Biochemist: The target is RelA, the bifunctional (p)ppGpp synthase/hydrolase of Mycobacterium tuberculosis, and the binder is a 94-residue miniprotein.

Target segment: MRSQPDRTVDVTWAPTGQSVFLVNIQVEALDRARLLSDVTRTLSDQHVNILSAAVHTTRDRIAYSRFTFEMADPSHLDSVLQSVRGISGVYDVYRVTNL

Starting binder: DIFRATYEIDVYHSNPGILQEVLRRILAKFQELDDPDVLEKSLEARIEPLPGGRYVMRIRITALLKDPALAEKVRKIEYVPPGARVSRSFTLEN

Where do they meet?

Structural biologist: The binder's second strand pairs with the target's strand from Leu51 to Thr57. Its first helix lies against the target's helix around Leu36 and the loop preceding it. All structures here are computed, and every effect on binding comes from calculation rather than experiment.

Biochemist: Binder Leu39 rests against target Arg59. Is L39E a predicted upgrade or downgrade?

Structural biologist: Neither; a sideways move. Glutamate forms a salt bridge with Arg59, perhaps worth no more than the packing it replaces. The starting design remains the incumbent.

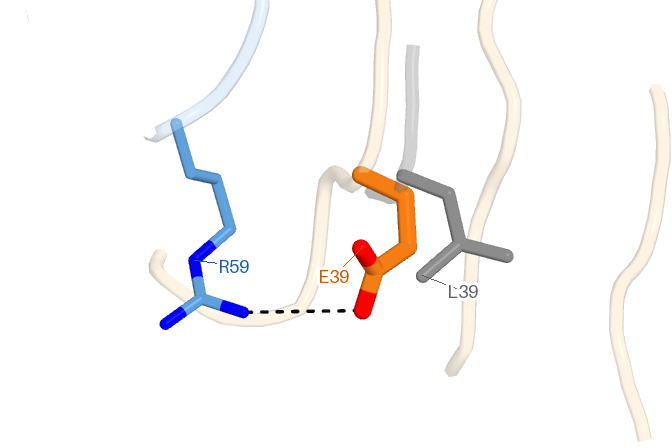
L39E beside target Arg59, with the old side chain gray, the new one orange and target residues blue. The close-ups each come from a single predicted structure, whose polar contacts are dashed; the description keeps to bonds found in a majority of the models.

Biochemist: Binder Gln20 hydrogen-bonds to target Ile50's backbone, while binder Lys41 and Ile47 pair with target Thr57 and Leu51. Which way does Q20G/K41Q/I47L shift predicted affinity?

Structural biologist: Downward. The strand pairing survives and Leu47 packs against Leu51, but glycine loses the bond to Ile50, and Gln41 lacks lysine's packing on Thr57. Either loss could contribute.

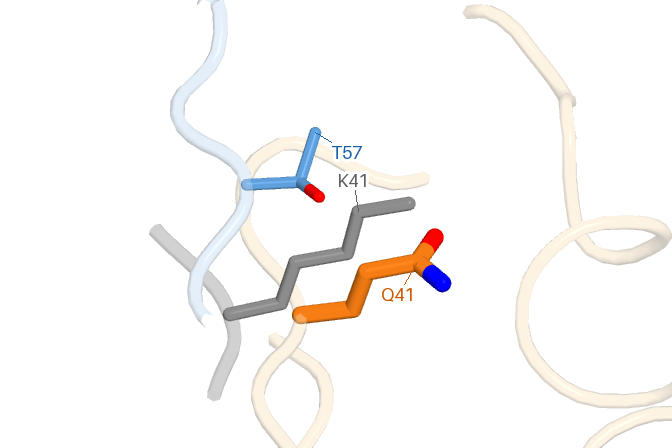
K41Q beside target Thr57.

Biochemist: Binder Asp34 grazes target Arg61; binder Lys29 and Asp67 make no lasting contact. Is modelled binding preserved, improved or reduced following K29R/D34N/D67E?

Structural biologist: Preserved. None of the new side chains engages the target steadily, so the incumbent stays.

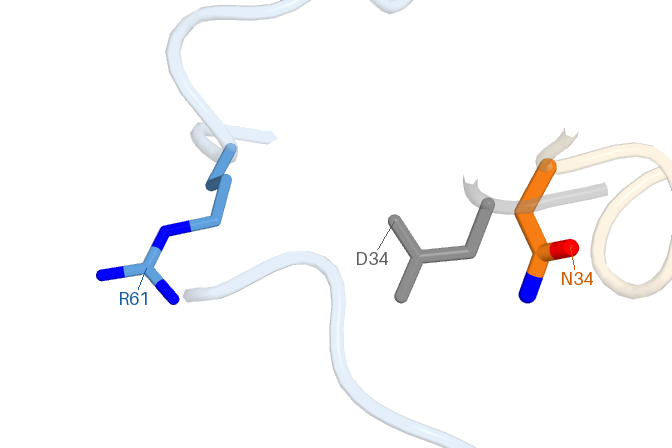
D34N near target Arg61.

Biochemist: Binder Arg24 touches target Ser37, binder Ala45 pairs with target Ala53, and binder Glu78 has no steady partner. Is R24E/A45M/E78P predicted to be favourable?

Structural biologist: Neutral, so it is not kept. Glu24 touches target Thr40 instead, Pro78 makes no contact, and Met45 keeps the backbone pairing, which may be what matters there.

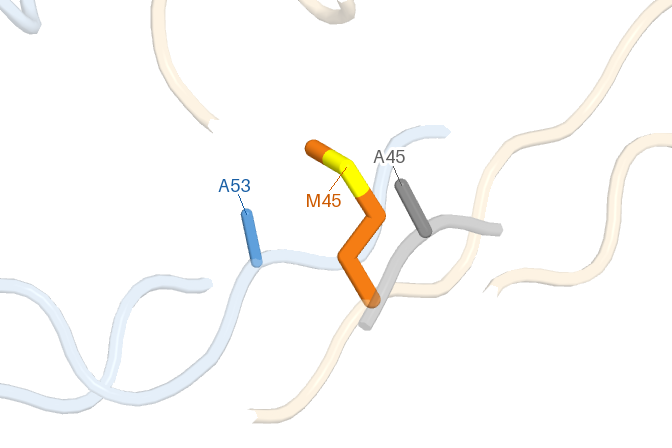
A45M beside target Ala53.

Biochemist: Binder Gln31 hydrogen-bonds to target Asp31 and the backbone of target Arg32, Leu35 and Leu36. Is Q31M an upgrade or a downgrade?

Structural biologist: A predicted downgrade. Methionine packs against target Asp31, Ala33, Leu35 and Leu36 but loses all those bonds. An amide can both donate and accept hydrogen bonds, which probably suits this stretch of available backbone.

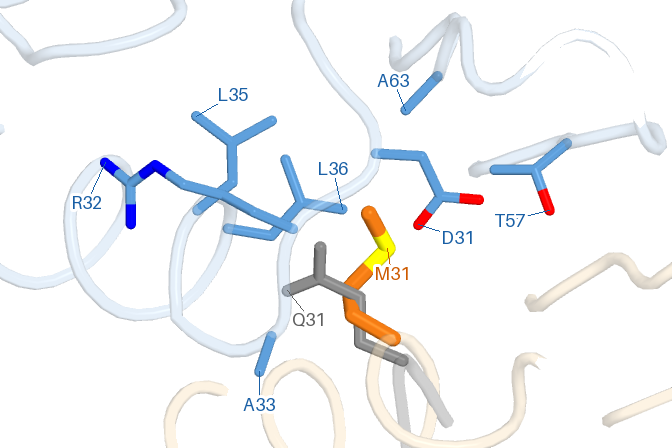
Q31M among target Asp31, Arg32, Ala33, Leu35 and Leu36.

Biochemist: Binder Arg46 lies against target Ser52. In which direction does R46K move affinity?

Structural biologist: Neither; predicted affinity is about unchanged. Lysine, also long and positive, makes the same contact. Arginine stays.

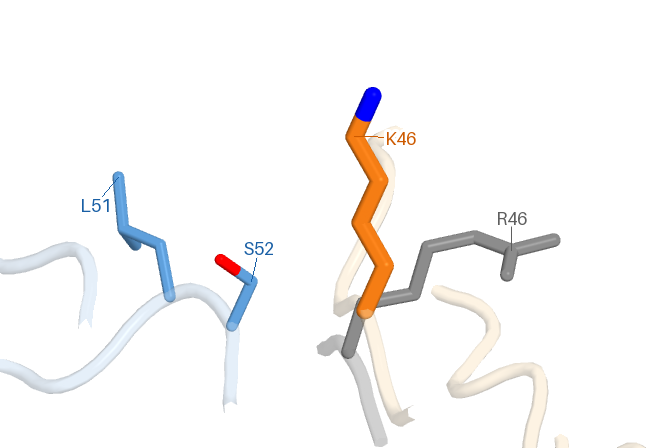
R46K beside target Leu51 and Ser52.

Biochemist: Binder Asp34 skims target Arg61, binder Glu44 brushes target Ala53 and Ala54, and binder Ala45 pairs with Ala53. Does D34Y/E44V/A45Y preserve, improve or reduce binding?

Structural biologist: Predicted binding is sharply reduced. The new residues pack on Arg61, Ala54 and Ala53 respectively, but position 45 loses its backbone pairing and binder Gln20 its bond to target Ile50. Since methionine fits at 45, the rigid tyrosine ring may be prying the strands apart, though it is not tested alone.

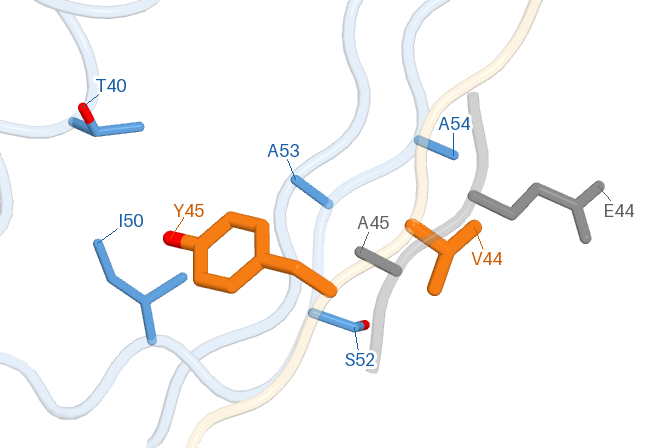
A45Y/E44V near target Thr40, Ile50, Ser52, Ala53 and Ala54.

Biochemist: Binder Asp34 has only that glancing contact with target Arg61. Is D34R favourable?

Structural biologist: Yes, favourable in the prediction, and it becomes the incumbent. Arginine forms a salt bridge and a hydrogen bond with target Asp31 and packs on target Arg32 and Ala33. Its reach and positive charge probably suit that loop. Binder Glu40 also gains a salt bridge with target Arg59.

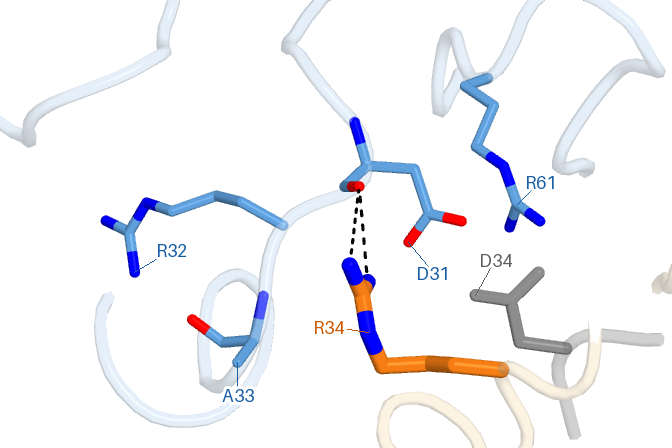
D34R with target Asp31, Arg32, Ala33 and Arg61.

Biochemist: Binder Leu39 now scarcely reaches target Thr58 and Arg59. Upgrade or downgrade for L39I?

Structural biologist: A sideways move in the model. Isoleucine packs against Arg59, but, like glutamate earlier, brings no advantage. The position seems tolerant, and leucine stays.

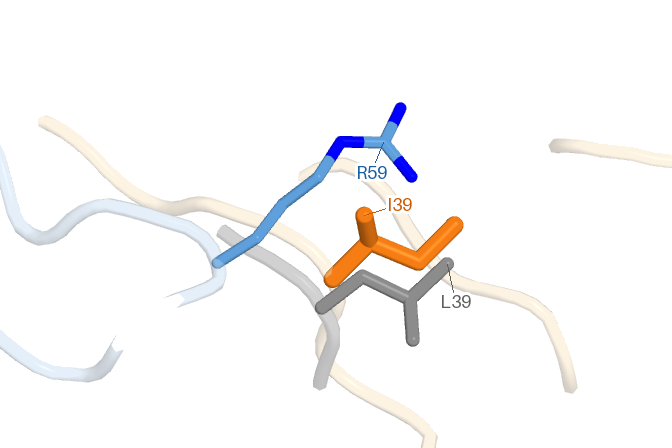
L39I beside target Arg59.

Biochemist: Binder Glu32 now hydrogen-bonds to the backbone of the target's Arg34. Which way does E32D shift affinity?

Structural biologist: Neither way, by the prediction. The shorter aspartate loses that bond, suggesting it contributes little. The incumbent stands.

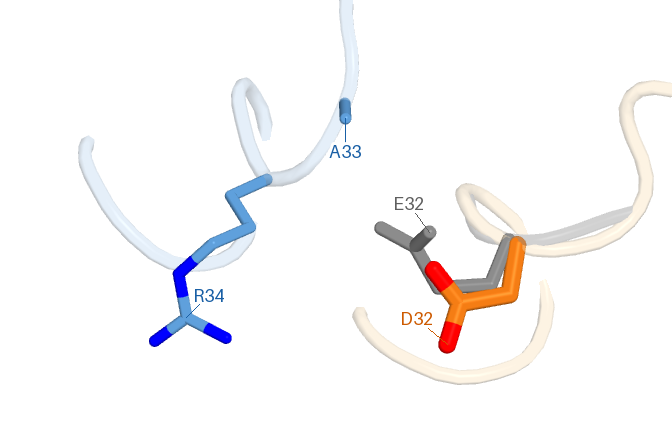
E32D near target Ala33 and Arg34.

Biochemist: Binder Glu40 packs on target Thr58 and has that salt bridge to Arg59. Is binding preserved, improved or reduced with E40R?

Structural biologist: Reduced, as modelled. Arginine loses both contacts and only brushes target Thr57. The reversal trades attraction to Arg59 for likely repulsion.

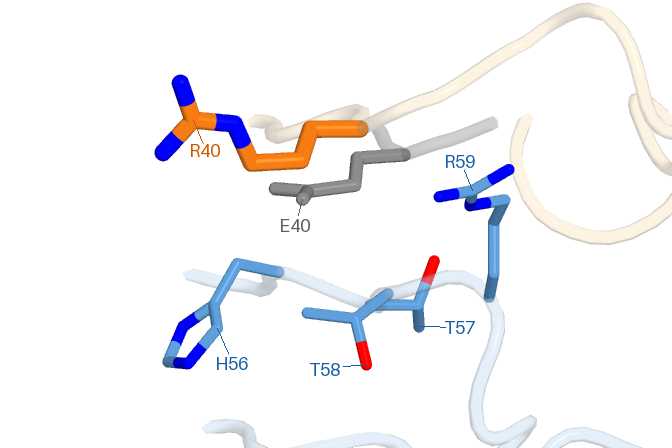
E40R beside target His56, Thr57, Thr58 and Arg59.

Biochemist: The binder's Arg34 holds target Asp31, Arg32 and Ala33. Is R34I a favourable substitution?

Structural biologist: No, it is predicted to be unfavourable. Short, uncharged isoleucine makes no steady contact, and binder Glu40's salt bridge disappears too. Arginine may help position this whole end of the binder.

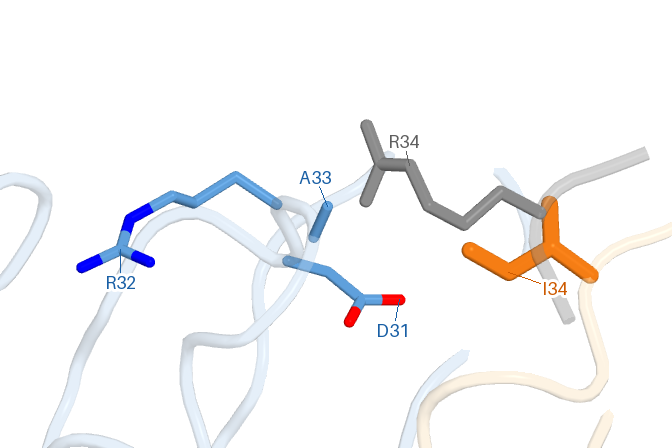
R34I near target Asp31, Arg32 and Ala33.

Biochemist: Binder Leu19 has no steady contact, binder Gln31 bonds to target Asp31, Arg32 and Leu36, and binder Ile47's strand also carries Leu43, paired with target Val55. Is L19Q/Q31N/L43I an upgrade or a downgrade?

Structural biologist: A predicted upgrade, and the new incumbent. Asn31 gives up Asp31 but keeps the bonds to the Arg32 and Leu36 backbone. Ile43, branched in a way that suits strands, adds packing on Val55, and binder Ser42 gains a hydrogen bond to target His56. Gln19 makes no contact. The credit cannot be assigned to one substitution.

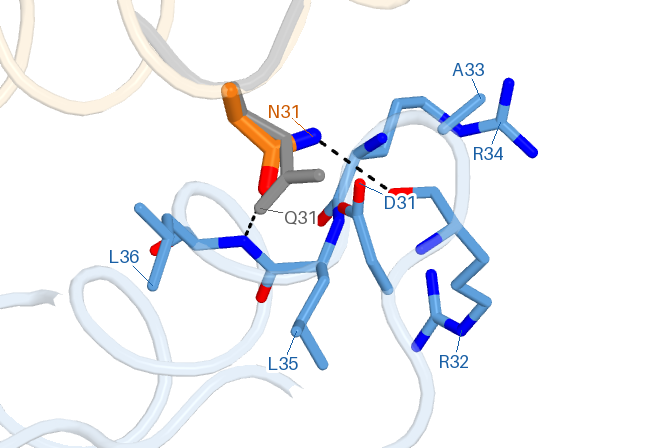
Q31N against the target stretch from Asp31 to Leu36.

Biochemist: Binder Pro36 sits at the fringe of target Arg61. Where does P36N send predicted affinity?

Structural biologist: Neither up nor down. Asparagine stays just as peripheral, so proline is retained.

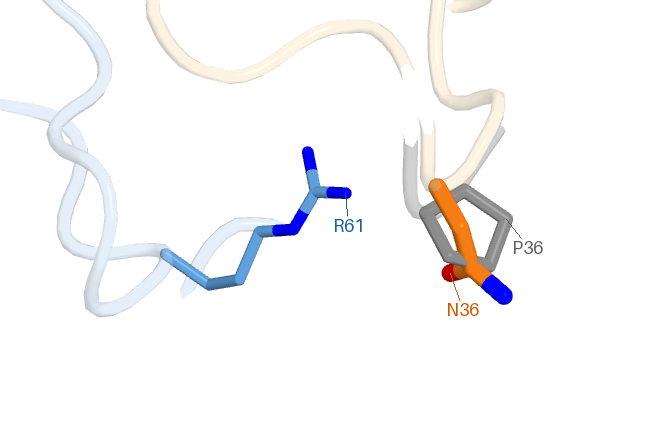
P36N near target Arg61.

Biochemist: Binder Ile47 pairs with target Leu51. Does I47M preserve, improve or reduce modelled binding?

Structural biologist: It preserves it. Methionine keeps the pairing, which runs through the backbone and probably asks little of the side chain. Isoleucine stays.

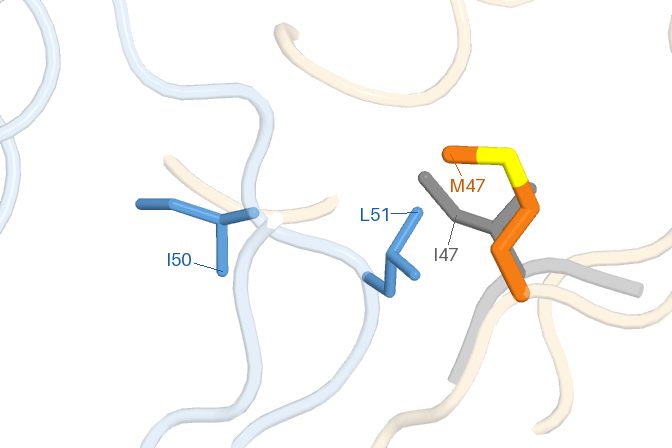
I47M beside target Ile50 and Leu51.

Biochemist: Binder Arg34 and Glu40 form salt bridges with target Asp31 and Arg59, and binder Lys41 pairs with and packs on target Thr57. Is R34D/E40Q/K41N favourable?

Structural biologist: No, unfavourable by the prediction. Asp34 finds target Arg61, Gln40 keeps only packing on target His56, and Asn41 remains paired with Thr57 without packing on it. The new salt bridge apparently cannot replace those lost, consistent with the single substitutions at 34 and 40.

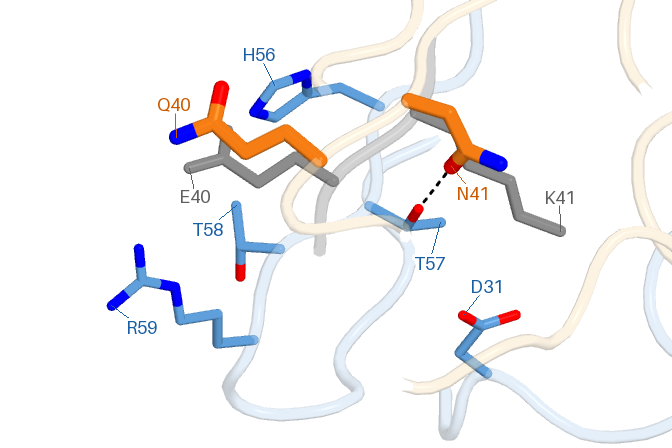
E40Q/K41N with target Asp31, His56, Thr57, Thr58 and Arg59.

Biochemist: Binder Leu27 packs on target Leu36 and Ala53, binder Ala28 grazes target Ser37, and binder Lys41 lies on target Thr57. Upgrade or downgrade for L27T/A28L/K41L?

Structural biologist: A large predicted downgrade. Thr27 keeps Leu36 but loses Ala53, Leu28 presses on target Arg34 and Ser37, and Leu41 keeps its pairing but not the packing. Binder Asn31 also loses its bond to target Arg32. Shrinking one helix residue while enlarging its neighbour may unseat the helix, though the effects are not separated.

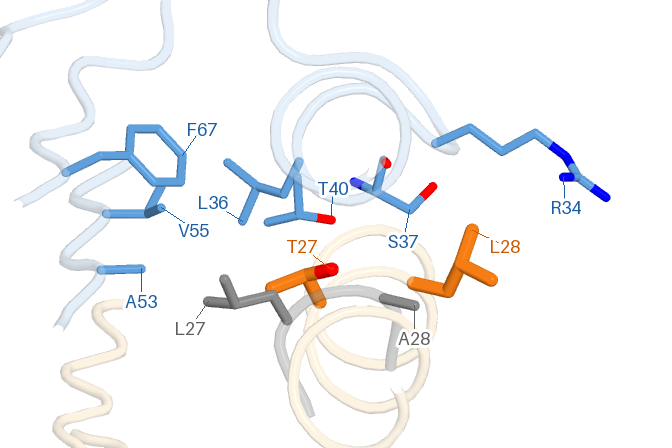
L27T/A28L near target Arg34, Leu36, Ser37, Thr40, Ala53, Val55 and Phe67.

Biochemist: Which design is best overall?

Structural biologist: The one carrying L19Q/Q31N/D34R/L43I. It is predicted to bind far better than the start, with a confidently modelled interface.

Its sequence: DIFRATYEIDVYHSNPGIQQEVLRRILAKFNELRDPDVLEKSIEARIEPLPGGRYVMRIRITALLKDPALAEKVRKIEYVPPGARVSRSFTLEN

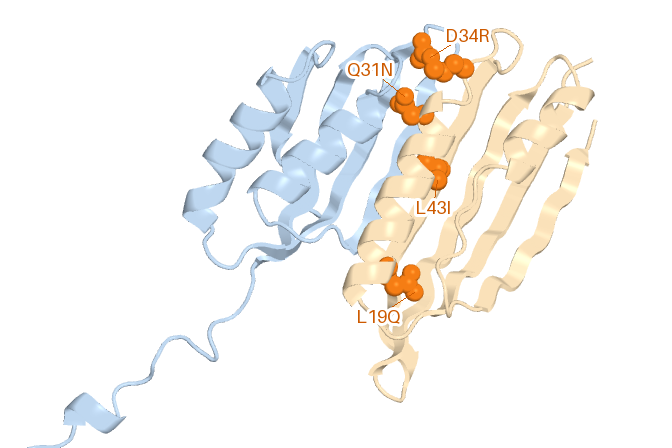
The final complex, with the target pale blue, the binder pale orange and side chains that differ from the start as orange spheres.

Biochemist: So what does this target want from a binder?

Structural biologist: The predictions favour a strand whose positions 41, 43, 45 and 47 pair with target Thr57, Val55, Ala53 and Leu51. Near one end, they favour arginine at binder position 34 for target Asp31, and glutamate at 40 for target Arg59. On the binder's helix, they favour an amide at 31 to bond with the target's backbone.

Less certainly, because the evidence comes from combined substitutions, they favour binder Gln20 against target Ile50, hydrophobic Leu27 against target Leu36 and Ala53, a small residue at 28, lysine at 41 and isoleucine at 43. Binder positions 32, 36, 39, 46 and 47 tolerate the single substitutions tried.

Avoid hydrophobic replacements at 31 or 34, a positive charge at 40, and probably a bulky ring at 45. In these models, extra packing does not make up for losing the key polar contacts or the strand pairing.